Biochemist: The target is an exosome protein from the TACK group of archaea, possibly just one domain of it, and the binder is a nanobody.

Target sequence: MKSETALTERGAVVSSKPPIGYIEVRVFAHATEDPEKVLTAIRNLLPVEVGEGVVFRKTQLSGHHGNPIVLFEVKLTDKHLLPAVLQKIGAGLTRFDKEQLGCDIKMHLEKRNLFLRFDKQSAFQGKARFSQNDPIHFKVHFKDKSFEEIVVFCSDARLLP

Starting nanobody: QVQLQESGGGLVQAGGSLRLSCAASGNIFIFDIYGWYRQAPGKEREFVAGITDEGFAFYADSVKGRFTISRDNAKNTVYLQMNSLKPEDTAVYYCAVFQFGAMDRDSDDVYWGQGTQVTVSS

Predicted starting complex, target first:
């Protein structure tokens, strides 16, 4: 690619390569929940052009009393669209959630992966809010980036205050 | 670093019971599922049971009704109560901590314990 030549000439880490390799999204849908509302919650967190064509893998599981629970999963691999996912989330987060992520950012990072967890009910209503309780899980896999570069990327996407 | 230490394995007669424990330490903030897998000689590692942070337990069909997973949040410890044991339950049992509710043992999102041997004699 022509932009790779520019990186070589300057020796800088400024890359025209897609910064994100893939994004994985996973969620449980419990027997008491409407699966279509759970899927709508996920799509509401995604840009329309990304969410319009997603096909979820569905895995049926057995709970404690035989109650069904469904695991929905999707891996988003269209690398040119993936930064827009973070930009949409960043545009929608409250200042409180951005501040919390900023304080805890090291805990959300492992091996070039950023892990975010969103409230299902808020997402169904079109709002991005962090939650640890039965959340929608995002894993954002970065390519060729250090911890510090990932933090800068998150700041540029408005995930941090 | 996340570290997992299993205990409670051993030799038991068919129809008997064992209770496995798994103590977790380190930064487990990014993980949401605690679980048990097992691997019999010559076979692939297979899922046994899992439990979410809020306590929702789920099981492989082969152990439903016989095994119970539970969790003590104060001690960061997960238990597997195994009743009505059969010779086919003989395996090395591994504790695991997952991100995303991943059930795939090859995922980079999984941390594994060292394993504890369970042997069920006829």
């Amino acid at each position: 690619m022509k932009s790779e030549t520019a990186l070589t000439e300057r020796g800088a880490v400024v890359s025209s390569k897609p910064p994100i390799g893939y994004i994985e999204v996973r969620v449980f849908a419990h027997a008491t929940e409407d699966p279509e509302k759970v899927l709508t919650a996920i799509r509401n967190l995604l840009p329309v052009e990304v969410g319009e064509g997603v096909v979820f893998r569905k895995t049926q599981l057995s709970g404690h009393h035989g109650n069904p629970i469904v695991l929905f999963e999707v891996k988003l691999t269209d690398k040119h669209l993936l930064p827009a996912v973070l930009q949409k989330i960043g545009a929608g987060l409250t200042r409180f959630d951005k501040e919390q992520l900023g304080c805890d950012i090291k805990m959300h990072l492992e091996k070039r992966n950023l892990f975010l967890r969103f409230d299902k009910q808020s997402a169904f209503q079109g709002k991005a809010r962090f939650s640890q309780n039965d959340p929608i899980h995002f894993k954002v896999h970065f390519k060729d980036k250090s911890f510090e570069e990932i933090v800068v990327f998150c700041s540029d996407a408005r995930l941090l205050p | 670093q996340v570290q997992l230490q299993e205990s409670g394995g051993g030799l038991v007669q068919a129809g008997g019971s064992l209770r496995l424990s798994c103590a977790a330490s380190g930064n487990i903030f990014i993980f949401d599922i605690y679980g048990w897998y097992r691997q019999a000689p010559g076979k692939e590692r297979e899922f046994v049971a899992g439990i979410t942070d809020e306590g929702f337990a789920f099981y492989a069909d082969s152990v439903k009704g016989r095994f119970t997973i539970s969790r003590d949040n104060a001690k960061n410890t997960v238990y597997l109560q195994m009743n009505s044991l059969k010779p086919e339950d003989t395996a090395v049992y591994y504790c695991a901590v997952f991100q995303f509710g991943a059930m795939d043992r090859d995922s980079d999102d999984v941390y594994w314990g060292q394993g504890t041997q369970v042997t069920v004699s006829s």

Where does it sit?

Structural biologist: Across a sheet bearing target F28, L61, F115 and R117, and on neighbouring loops and a helix. Numbering runs sequentially along each chain, without an antibody scheme. All structures and binding outcomes here are computed, not measured.

Biochemist: Would A57->P in the nanobody's CDR2 give me a better binder?

Structural biologist: No, an equivalent one is predicted. Alanine only grazes target S62, G63 and H64, and proline grazes the latter two, so little seems at stake. We keep the starting design.

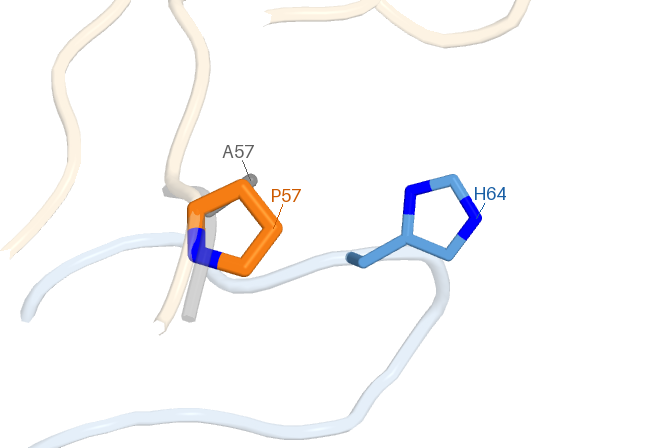
A57->P near target H64, with the old side chain gray, the new one orange and target residues blue. Throughout, dashed lines are the polar contacts of just the one model drawn; the description keeps to bonds found in a majority of the models.

Biochemist: How does Q99->Y in CDR3 stack up against the current lead?

Structural biologist: Roughly level in predicted binding. Glutamine rests on target F115; tyrosine also reaches target K139, without evident benefit. Q99 stays.

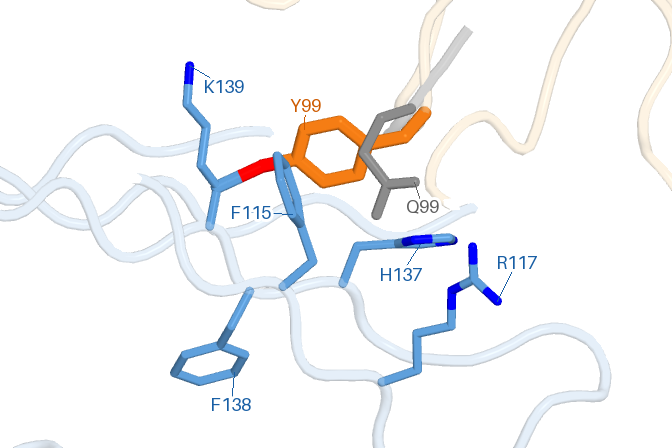
Q99->Y with target F115, R117, H137 and K139.

Biochemist: Does I33->L in CDR1, with F58->L in CDR2, weaken or strengthen the grip?

Structural biologist: It weakens the predicted grip. Both original residues lie against target F28, and F58 also meets target L61. The variant has no reliable pose, so I cannot describe new contacts or blame either substitution. Both are dropped.

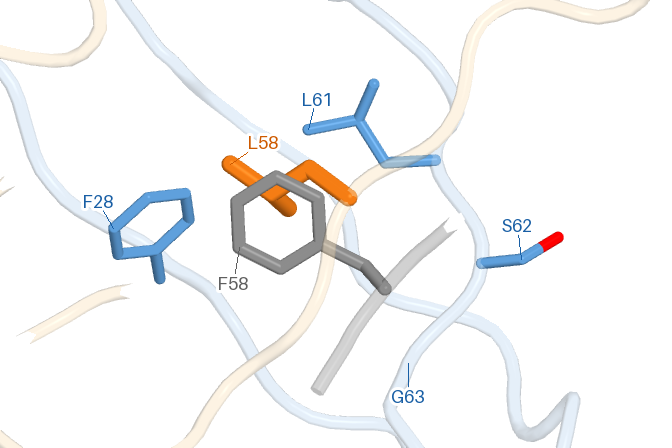
F58->L with target F28, L61, S62 and G63.

Biochemist: Characterise the outcome of Q99->F with G101->P, both in CDR3.

Structural biologist: Greatly improved predicted binding, making this the current lead. F99 stays on target F115 and adds a backbone hydrogen bond to target R117. Where glycine just brushed target L71, proline nestles against target F28, L71 and H137, its backbone hydrogen-bonding to target R26. Proline may fill a gap and stiffen the loop, but the substitutions come together and the pose shifts, so credit belongs to the pair.

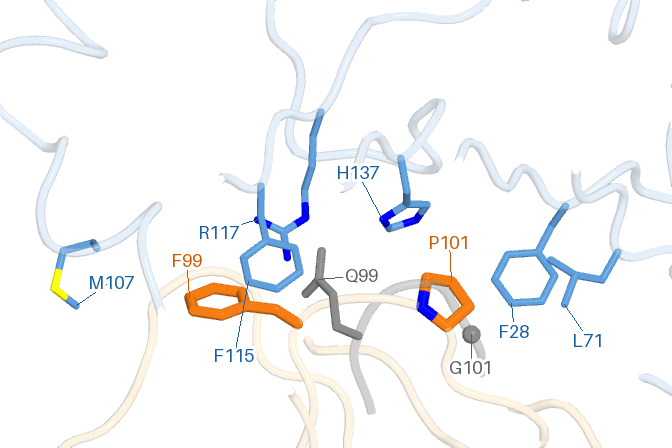
Q99->F and G101->P with target F28, L71, F115, R117 and H137.

Biochemist: Should F31->S in CDR1 and Y111->I in CDR3 go into affinity maturation?

Structural biologist: No; they are predicted to undermine binding. F31 leans on target H108 and R117, whereas serine hardly reaches R117. Y111 hydrogen-bonds and packs with target E110, while isoleucine finds no stable partner. Either loss could matter.

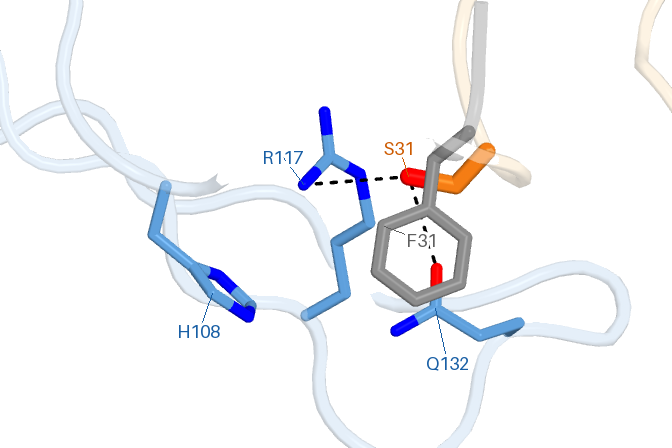
F31->S with target H108, R117 and Q132.

Biochemist: Would F100->L with M103->L, in CDR3, give me a better binder?

Structural biologist: Yes, by prediction, and it becomes the current lead. L100 keeps phenylalanine's contacts with target E24, R26, H137 and K139, giving up F115 and F138. Methionine touched target L71; L103 spans target T59, L61 and L71. Branched leucine plausibly suits that largely hydrophobic patch, though this step cannot separate the two effects.

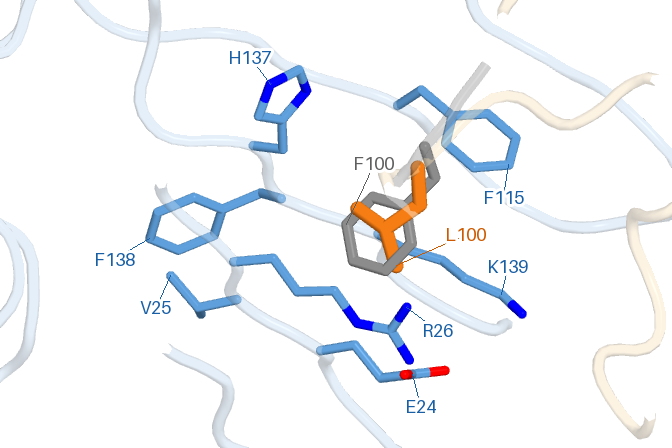
F100->L with target E24, R26, F115, H137 and K139.

Biochemist: How do F99->K and D108->E in CDR3 compare with the current lead?

Structural biologist: Roughly level in the model. Lysine keeps target F115 and turns packing against target E110 into a salt bridge. The longer glutamate trades aspartate's bonds to target K111, N113 and K139 for a hydrogen bond to target Y22. Gain and loss may cancel; neither substitution is kept.

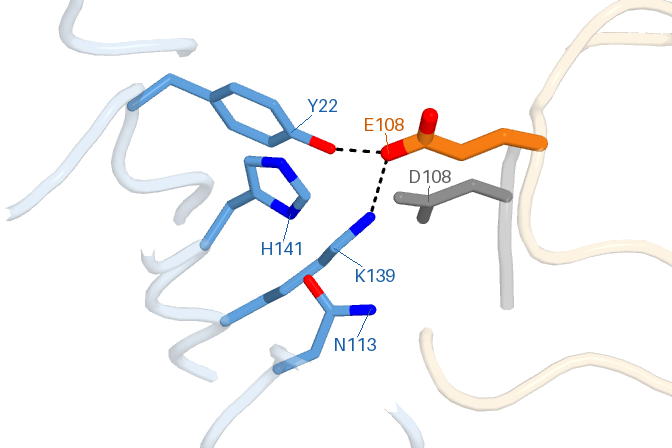
D108->E with target Y22, N113, K139 and H141.

Biochemist: What do L100->R and Y111->R do to the grip?

Structural biologist: They weaken it, as modelled, and the pose moves. R100 keeps target R26 and forms a salt bridge with target E73, but sits close to target R57. R111 replaces tyrosine's hydrogen bond to target E110 with a salt bridge, but lies beside target K111. Like charges may offset both bridges. The current lead stands.

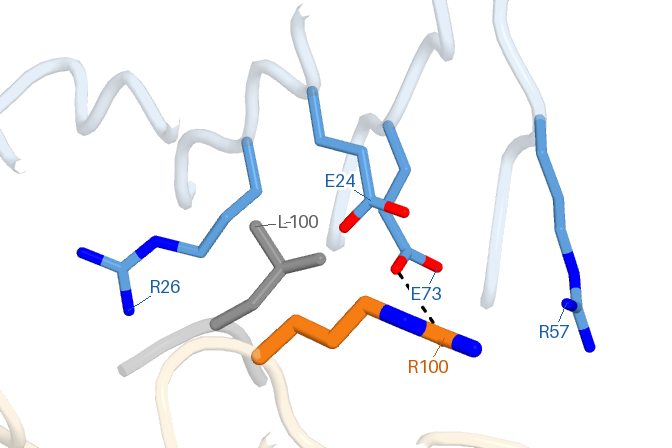
L100->R with target E24, R26, R57 and E73, the old binder overlaid on the new pose.

Biochemist: Characterise the outcome of F31->I alone.

Structural biologist: Severely impaired predicted binding, so F31 stays. In the current lead, it contacts target H108, F115, R117 and Q132, with a backbone hydrogen bond to R117. Isoleucine merely skims R117, and binder D53 loses its salt bridge there too. Given the serine variant as well, I infer that this spot needs a broad, flat ring more than simple hydrophobicity.

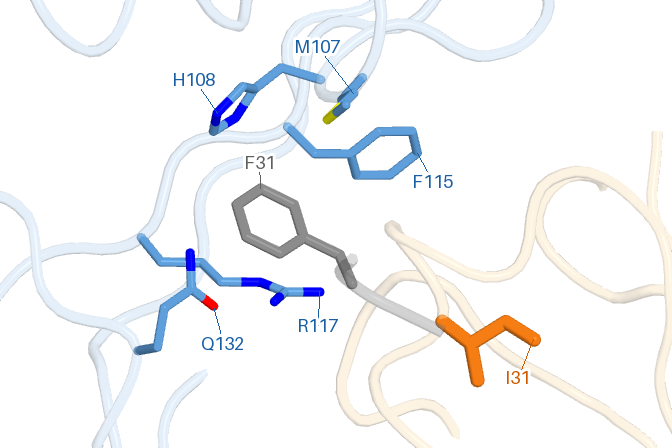
F31->I with target H108, F115, R117 and Q132.

Biochemist: Should I33->R with Y111->T go into maturation?

Structural biologist: No; they are expected to undermine binding badly. I33 lightly touches target R117, and Y111 engages target E110 and K111. Arginine beside R117 could be repelled, and threonine may be too short, but with no trustworthy pose those remain guesses.

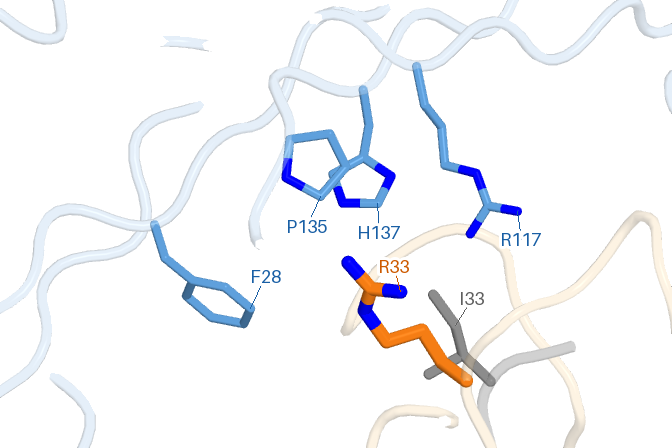
I33->R with target F28, R117, P135 and H137.

Biochemist: Would L100->T give me a better binder?

Structural biologist: Yes, a better one is predicted, and it becomes the current lead. Threonine leaves leucine's partners, target E24, R26, H137 and K139, and rests on target F115. Binder A102 now lies against target R26, while binder P101 loses its hydrogen bond there. The contacts alone don't explain the gain; perhaps a small polar residue suits these charged surroundings.

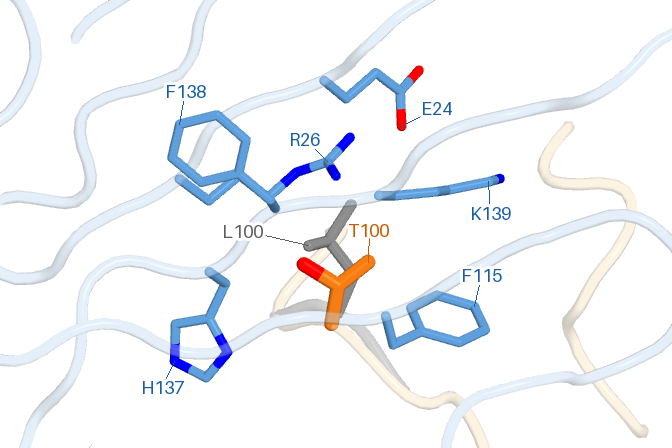
L100->T with target E24, R26, F115, H137 and K139.

Biochemist: How does D53->N in CDR2 stack up?

Structural biologist: Far behind the current lead in predicted binding. Aspartate forms a salt bridge with target R117; asparagine, similar in shape but neutral, makes no lasting contact. Binder F31 also loses its hold on target H108 and R117, suggesting that the charge supports this whole cluster.

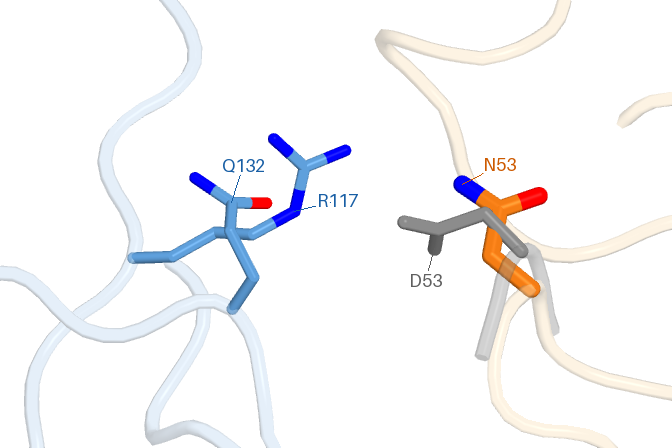
D53->N with target R117 and Q132.

Biochemist: Does Y59->I in CDR2 weaken or strengthen the grip?

Structural biologist: It sharply weakens the computed grip. Tyrosine lies along target S62 and G63, with a backbone-to-backbone hydrogen bond to S62. Isoleucine loses that bond and only brushes S62, while binder K64 and F31 lose packing too. The ring may hold the backbone in position, so Y59 stays.

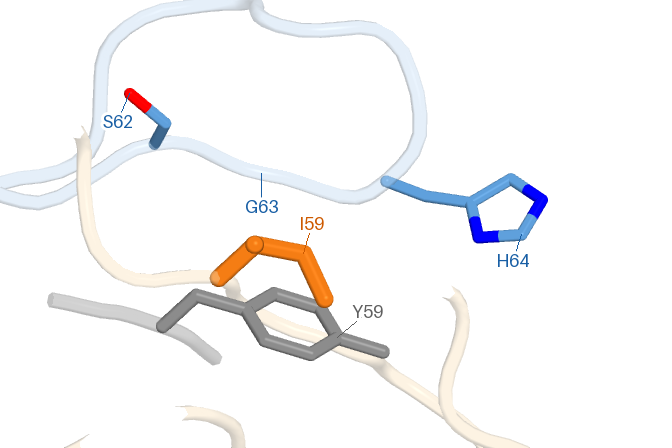
Y59->I with target S62, G63 and H64.

Biochemist: Characterise the outcome of I28->R in CDR1.

Structural biologist: Impaired predicted binding, so it is left out. Isoleucine scarcely touches target M107, and arginine scarcely touches target E110. These contacts explain little, but the pose shifts and binder F31 loses its hydrogen bond to target R117, so the effect may be indirect.

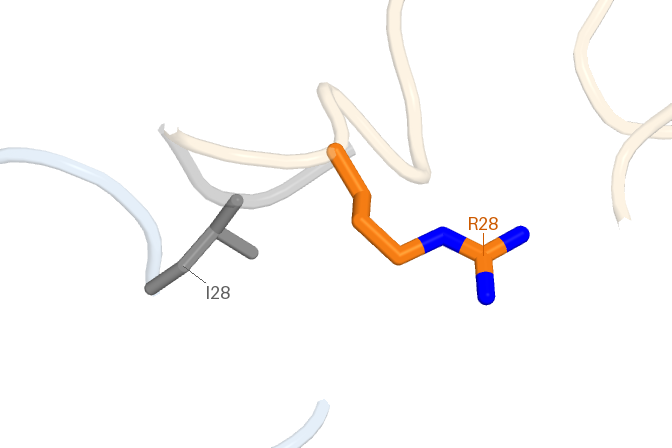
I28->R, with the old binder overlaid on the new pose and no target residue close enough to draw.

Biochemist: Should F58->I go into maturation?

Structural biologist: No; the predicted loss is large. Both residues sit against target F28, so the contacts don't account for it. Ring-to-ring packing may matter, which would also fit the earlier leucine variant.

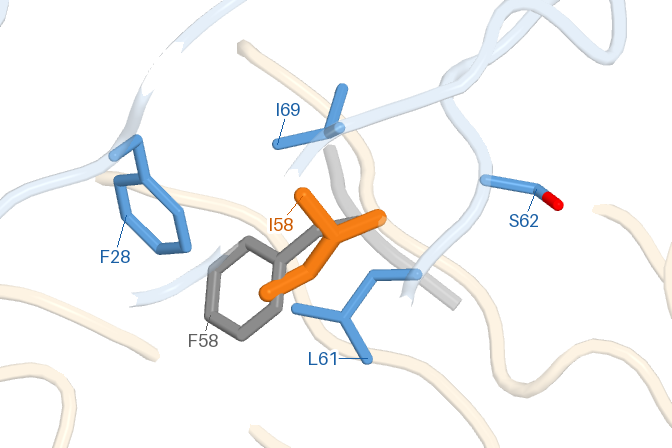
F58->I with target F28, L61, S62 and I69.

Biochemist: Which design comes out best overall?

Structural biologist: The one carrying Q99->F, F100->T, G101->P and M103->L, all in CDR3. It has a confidently modelled interface and is predicted to bind far better than the start.

Its sequence: QVQLQESGGGLVQAGGSLRLSCAASGNIFIFDIYGWYRQAPGKEREFVAGITDEGFAFYADSVKGRFTISRDNAKNTVYLQMNSLKPEDTAVYYCAVFFTPALDRDSDDVYWGQGTQVTVSS

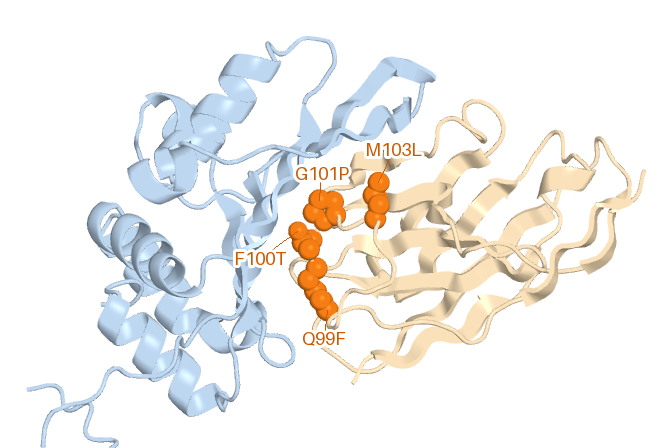
The whole final complex, with the target pale blue, the binder pale orange and side chains that differ from the start as orange spheres.

Biochemist: So what does this target want from a binder?

Structural biologist: The predictions favor aromatic rings at binder 31, 58 and 59, against target R117, F28 and S62 respectively, and a negative charge at binder 53 facing R117. In CDR3 they favor small threonine at 100 and, with support only from paired substitutions, phenylalanine at 99 on target F115, proline at 101 against target F28 and L71, and leucine at 103 on target L61 and L71. Binder I33 and Y111 seem worth keeping, though neither changes alone in any step.

Avoid swapping the rings at 31, 58 or 59 for branched aliphatic side chains, neutralising D53, or putting arginine at 28. Be wary, too, of new arginines whose salt bridges bring them close to the target's own positive charges.